User: The target is a bacterial mitomycin resistance protein, and the site spans several helices and nearby loops.

Target sequence: MKTTRTGNDDKIVRLTDIPNIGPAMARDLNLLGIKQPEQLRGRDPYLLYGDLCRITGKHQDPCVLDVFIAAVRFLAGEPARPWYHYTAERKATLRRKKAADGSR

Starting minibinder: GNAEELRRLFSRKDFEKALEAANRMFVRGEMDQEILEFLRKELRKFKKKEGLSDEELDFLEAIKFMVNRYPDVFEEEEQ

Folding the sequences together gives this model.
């Protein structure tokens, strides 16, 4: 009666254990084939957002991207922060990416 | 309760704490109809204002995201 979880997983085992990730965001990650935190670790949140828009055929709310940024940053060892702390960074980054694409 | 907390935070214009409370309720599935209707009403008030700062616009985007996404995920599936 002692089959327990291993190692460092006592806090972050499921996607919903990640700060800011509830059922809504976990569903989006599942659509991307991401079922557990290790599959999200090290991913590029901007590529994930673009892929989500592509596979759903919908212009997803850009706040989804902010949630992805927060989650990836947390899994990389940064302190837990609310996803909406990343909105300004996201907007600046998207402006740079759009300018780069438009110049060529 | 939760609705009273949100009303207080909005009336004080404490956007950071309002977002924190709303996000907590969103992530935990604690946004009932009273809370959703309150947030929708607040969104309409903000839409009527002119000269919103970038911070106020970001706040509106965040609240709108949570209000719109919440019914899709937590809606009852059967009768």
């Amino acid at each position: 009666m002692k089959t327990t979880r291993t190692g460092n997983d006592d806090k972050i085992v499921r996607l919903t254990d990640i700060p800011n990730i509830g059922p809504a965001m976990a569903r989006d990650l599942n659509l991307l084939g991401i079922k557990q935190p290790e599959q999200l670790r090290g991913r590029d949140p901007y590529l994930l957002y673009g892929d989500l828009c592509r596979i759903t055929g919908k212009h997803q709310d850009p706040c989804v991207l902010d949630v992805f940024i927060a989650a990836v940053r947390f899994l990389a060892g940064e302190p837990a922060r609310p996803w909406y702390h990343y909105t300004a960074e996201r907007k600046a980054t998207l402006r740079r990416k759009k300018a780069a694409d438009g110049s060529r | 309760g939760n609705a009273e907390e949100l009303r207080r935070l909005f009336s004080r214009k404490d956007f950071e704490k309002a977002l924190e409370a709303a996000n907590r309720m969103f992530v935990r599935g604690e946004m009932d109809q009273e809370i959703l209707e309150f947030l929708r009403k607040e969104l309409r008030k903000f839409k009527k204002k002119e000269g919103l700062s970038d911070e106020e616009l970001d706040f509106l985007e965040a609240i709108k995201f949570m209000v719109n996404r919440y019914p899709d995920v937590f809606e009852e599936e059967e009768q």

How do they meet?

Model: The binder's second and fourth helices face target residues around Asn20 to Asp28, Gln60 to Val67 and Trp83 to Lys91. All structures and binding changes here are computed, with no measurement to confirm them.

User: The first round is G29A. What happens?

Model: Binder Gly29 lies in a loop, without lasting target contact. Computed binding goes up, and this mutation enters the baseline. Ala29 has no stable partner either, so contacts don't explain the gain; alanine may restrain the loop.

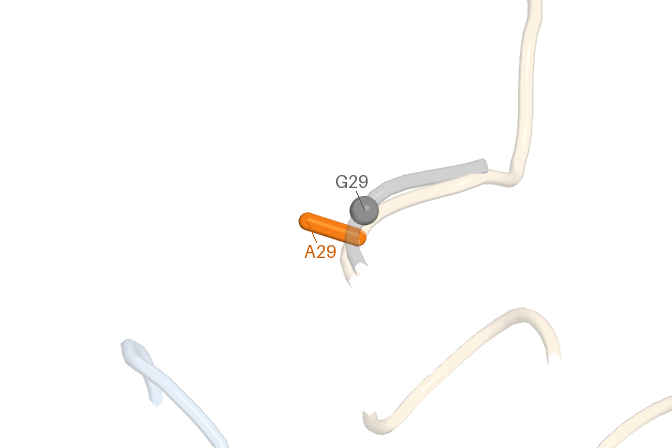
G29A has no target residue near enough to draw; close-ups show old side chains gray, new ones orange and target residues blue. Only one of the repeated predictions is pictured each time, with dashes for its possible hydrogen bonds; the text follows the consensus of the predictions, so the two can differ.

User: What about V27T, in the second helix?

Model: Binder Val27 rests against target Asn20. Predicted binding is reduced, so valine stays. Threonine touches the same residue, suggesting that its hydroxyl suits this spot less than a methyl does.

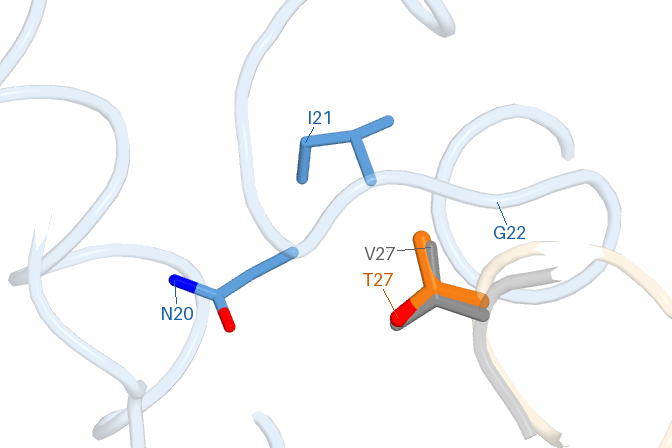
V27T beside target Asn20, Ile21 and Gly22.

User: And F65L, in the fourth helix?

Model: Binder Phe65 nestles among target Asp61, Cys63, Val64, Val67 and Trp83. Computed binding goes down sharply. Leucine loses both valines, probably because it cannot fill this largely nonpolar pocket as the ring does.

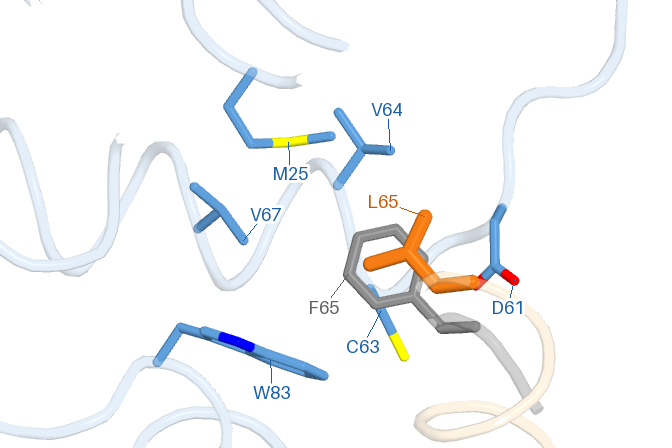
F65L among target Asp61, Cys63, Val64, Val67 and Trp83.

User: How does E20L fare?

Model: Glu20, in the binder's second helix, has a backbone hydrogen bond with target Tyr84. Predicted binding is reduced. The bond survives with leucine, leaving the decline unexplained by contacts.

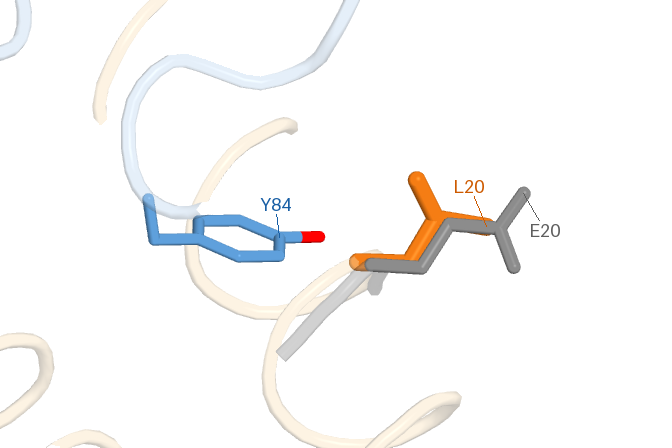
E20L near target Tyr84.

User: What does R69Y do?

Model: Arg69, in the binder's fourth helix, forms a salt bridge with target Asp28. Computed binding goes down. Tyrosine lies against target Ala24 and hydrogen-bonds to its backbone, while binder Asn23 loses its bond to target Asn20. The new contacts apparently cannot replace the charge pair.

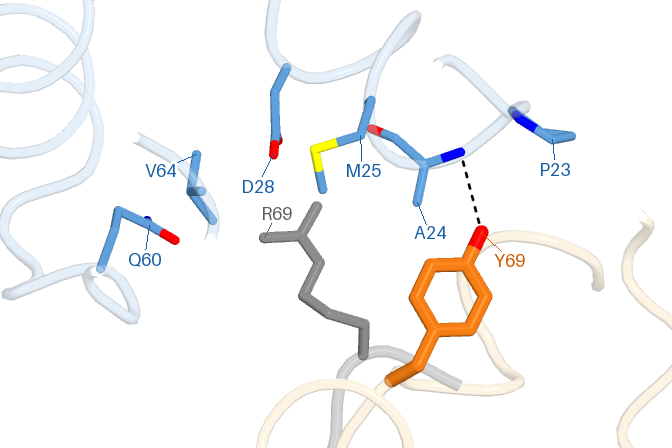
R69Y with target Ala24 and Asp28.

User: What about F65R?

Model: This replaces the binder's ring in the pocket lined by target Val64, Val67 and Trp83. Predicted binding is reduced. Arginine forms a salt bridge with target Asp61 and still touches Cys63 and Trp83, but loses both valines. The binder shifts, breaking the bridge from its Asp58 to target Lys91. The new charge pair may only partly offset lost nonpolar packing.

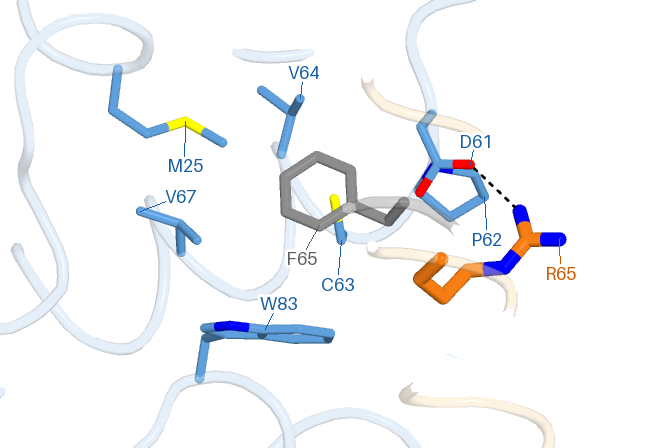
F65R among target Asp61, Cys63, Val64, Val67 and Trp83.

User: And A62I?

Model: Ala62, in the binder's fourth helix, sits against target Trp83. Computed binding goes down steeply. Isoleucine reaches target Tyr84 as well as Trp83, but its branched bulk probably crowds a space suited to a methyl group.

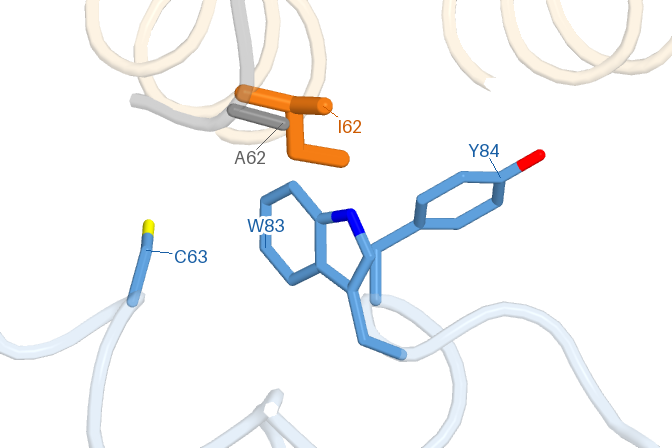
A62I beside target Cys63, Trp83 and Tyr84.

User: What happens with L19Y?

Model: Leu19, in the binder's second helix, leans on target Tyr84. Predicted binding is greatly reduced. Tyrosine finds no lasting partner, binder Asn23 loses contact with target Tyr84, and binder Glu61 loses its salt bridge to target Lys91. The larger ring seems to fit poorly and disturb its neighbours.

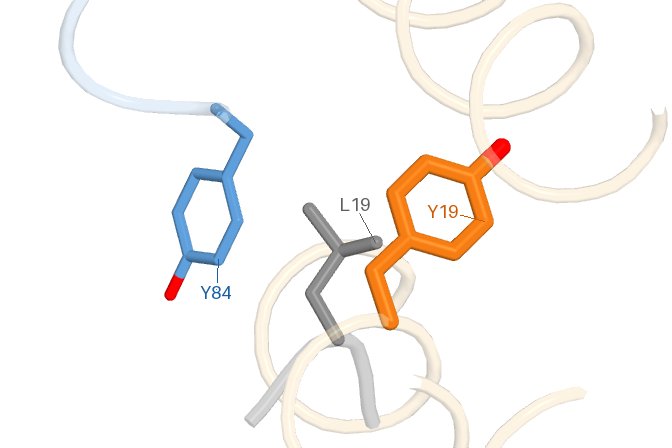
L19Y near target Tyr84.

User: How about N23H, on the same helix?

Model: Binder Asn23 hydrogen-bonds to target Asn20 and Trp83 and touches Tyr84. Computed binding goes down by a large margin. Histidine contacts target Pro82 and Tyr84 but makes neither bond, and binder Val27 parts from target Asn20. Losing the amide's hydrogen bonding is a likely cause.

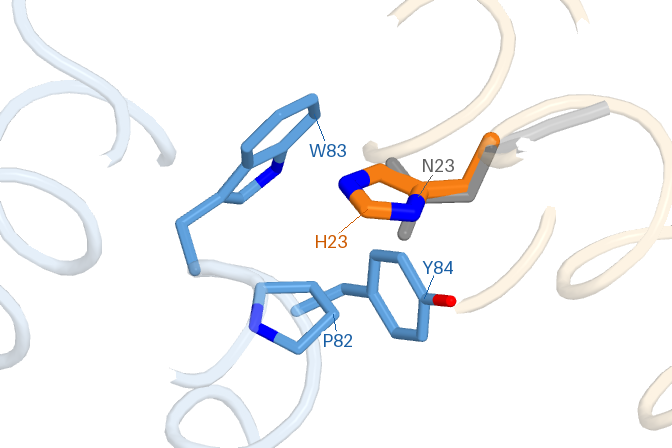
N23H, with the old binder overlaid on the new pose, beside target Pro82, Trp83 and Tyr84.

User: And L19F?

Model: The baseline's Leu19 touches target Tyr84. Predicted binding is strongly reduced. Phenylalanine contacts both Trp83 and Tyr84 on the target, so touching more residues is not enough. Leucine's shape may simply fit better than a flat ring.

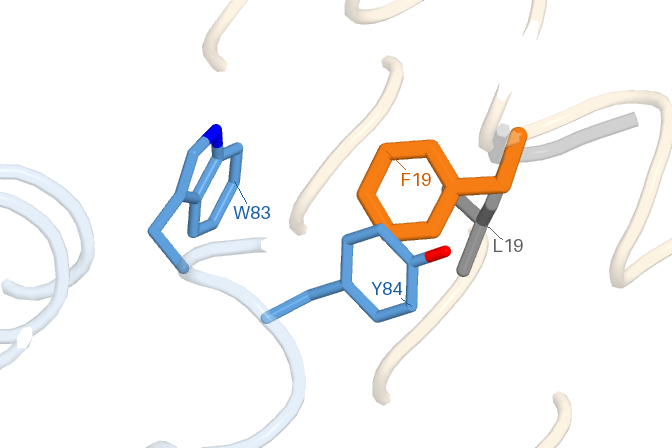
L19F with target Trp83 and Tyr84.

User: What does A62L do?

Model: Binder Ala62 offers only a methyl to target Trp83. Computed binding goes down sharply. Leucine adds contact with target Tyr84, while binder Asn23 loses its bond to target Asn20. As with isoleucine, the likely problem is too little room.

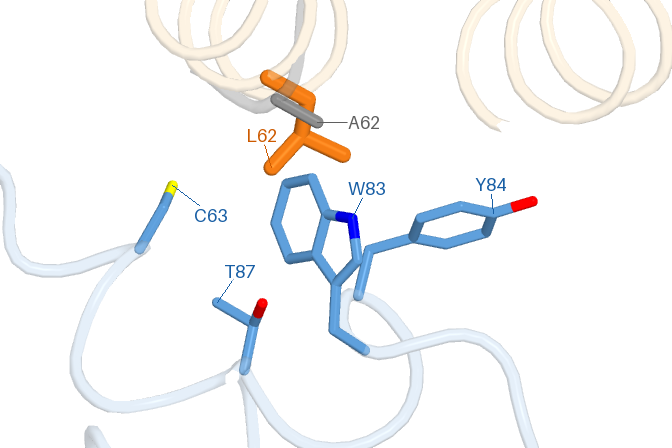
A62L among target Cys63, Trp83, Tyr84 and Thr87.

User: What about D58S?

Model: Asp58, in the binder's fourth helix, pairs with the positive charge of target Lys91. Predicted binding is reduced. Neutral serine keeps no regular target contact, which points to the missing salt bridge.

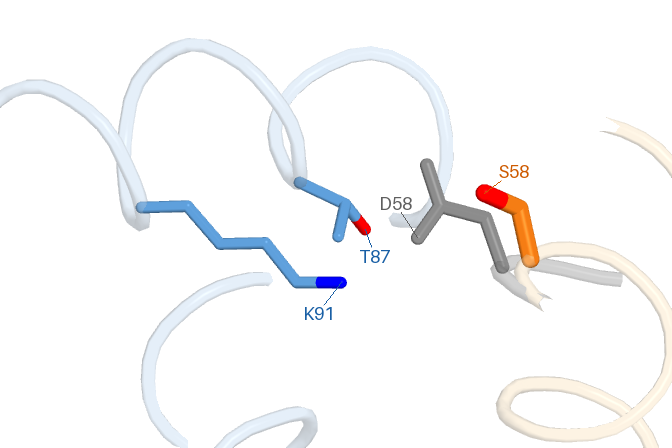
D58S near target Thr87 and Lys91.

User: How does L19G fare?

Model: This removes the binder side chain resting on target Tyr84. Computed binding goes far down. Glycine has a backbone hydrogen bond with that tyrosine, and binder Glu16 gains a hydrogen bond to target His85. However, binder Glu61 approaches the like-charged target Asp61, and binder Phe65 loses target Val67. Glycine probably sacrifices both leucine's fit and some helix stability.

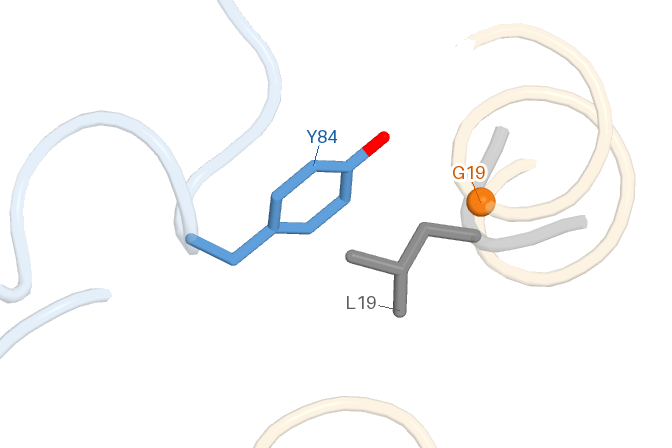
L19G beside target Tyr84.

User: And N23W?

Model: The baseline's Asn23 bonds to target Asn20 and Trp83 while touching Tyr84. Predicted binding is reduced. Tryptophan lies against these same residues without the hydrogen bonds, and binder Val27 loses target Asn20. Its broad surface may compensate in part, which would explain a milder decline than with histidine.

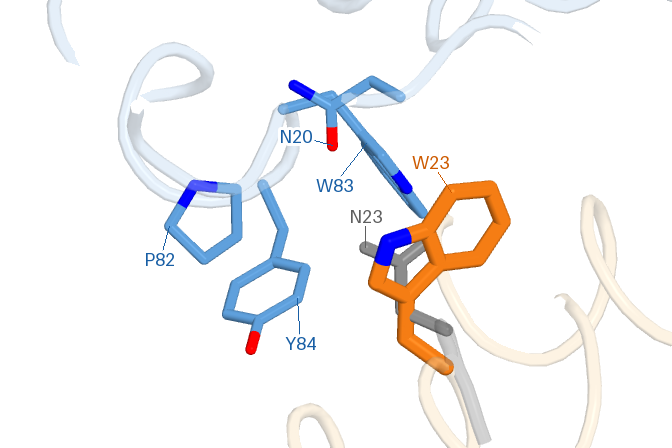
N23W among target Asn20, Pro82, Trp83 and Tyr84.

User: What happens with F65N?

Model: Binder Phe65 spans the pocket from target Asp61 to Val67 and Trp83. Computed binding goes down heavily. Asparagine retains only target Cys63 and Trp83, and the binder shifts, separating its Asp58 from target Lys91 and its Ala62 from target Trp83. A small polar group presumably cannot anchor this pocket.

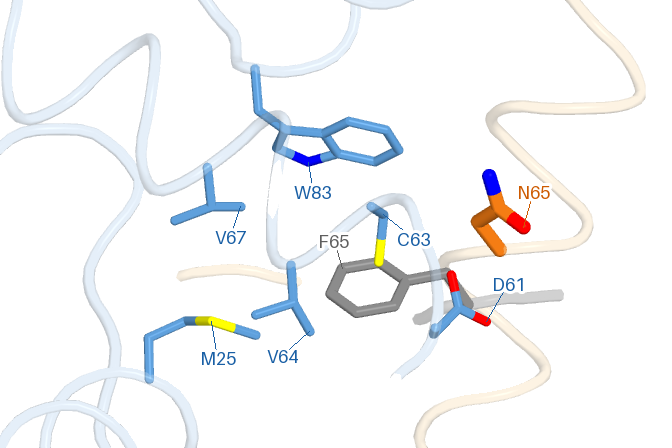
F65N among target Asp61, Cys63, Val64, Val67 and Trp83.

User: What about R69K?

Model: Binder Arg69 pairs with target Asp28. Predicted binding is improved, and the mutation joins the baseline. Lysine keeps the salt bridge that tyrosine loses, supporting a role for positive charge, though the contacts don't show why it outdoes arginine.

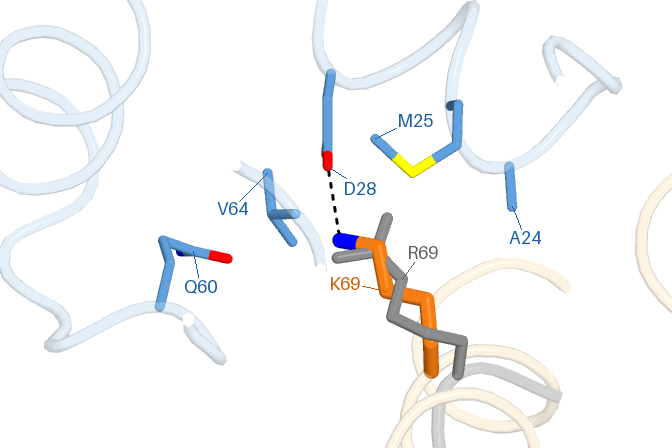
R69K with target Ala24, Asp28 and Gln60.

User: Which design is best overall?

Model: The one carrying G29A and R69K, whose predicted binding is greatly improved over the start.

Final sequence: GNAEELRRLFSRKDFEKALEAANRMFVRAEMDQEILEFLRKELRKFKKKEGLSDEELDFLEAIKFMVNKYPDVFEEEEQ

Its interface is modelled with confidence. Here binder Ala29 touches target Pro23, and binder Glu77 forms a salt bridge with target Arg27. Binder Asn23 keeps its hydrogen bond to target Trp83, though not to Asn20.

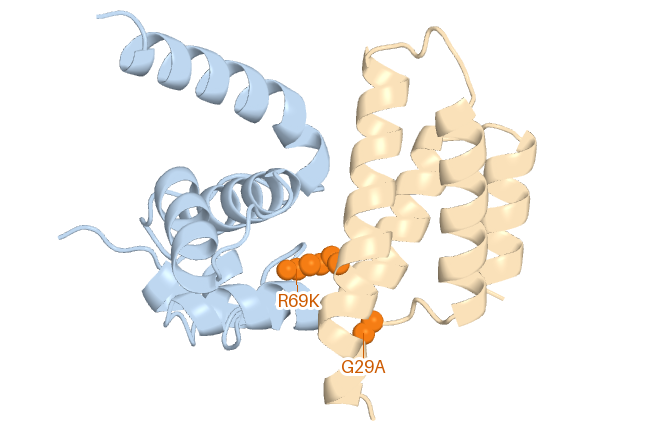
The final complex, with the target pale blue, the binder pale orange and the G29A and R69K side chains as orange spheres.

User: So what does this target want from a binder?

Model: The predictions favor a closely fitted core. Binder Phe65 fills the pocket by target Val64, Val67 and Trp83, small Ala62 and hydrogen-bonding Asn23 meet target Trp83, and binder Leu19 covers target Tyr84.

Around that core, they favor complementary charges, with binder Asp58 facing target Lys91 and binder Lys69 facing target Asp28, along with the binder's Glu20, Val27 and Ala29. They disfavor neutralizing those charge pairs, adding bulk at binder position 62, putting rings at 19 or 23 or glycine at 19, and trading the ring at 65 for a smaller or polar side chain.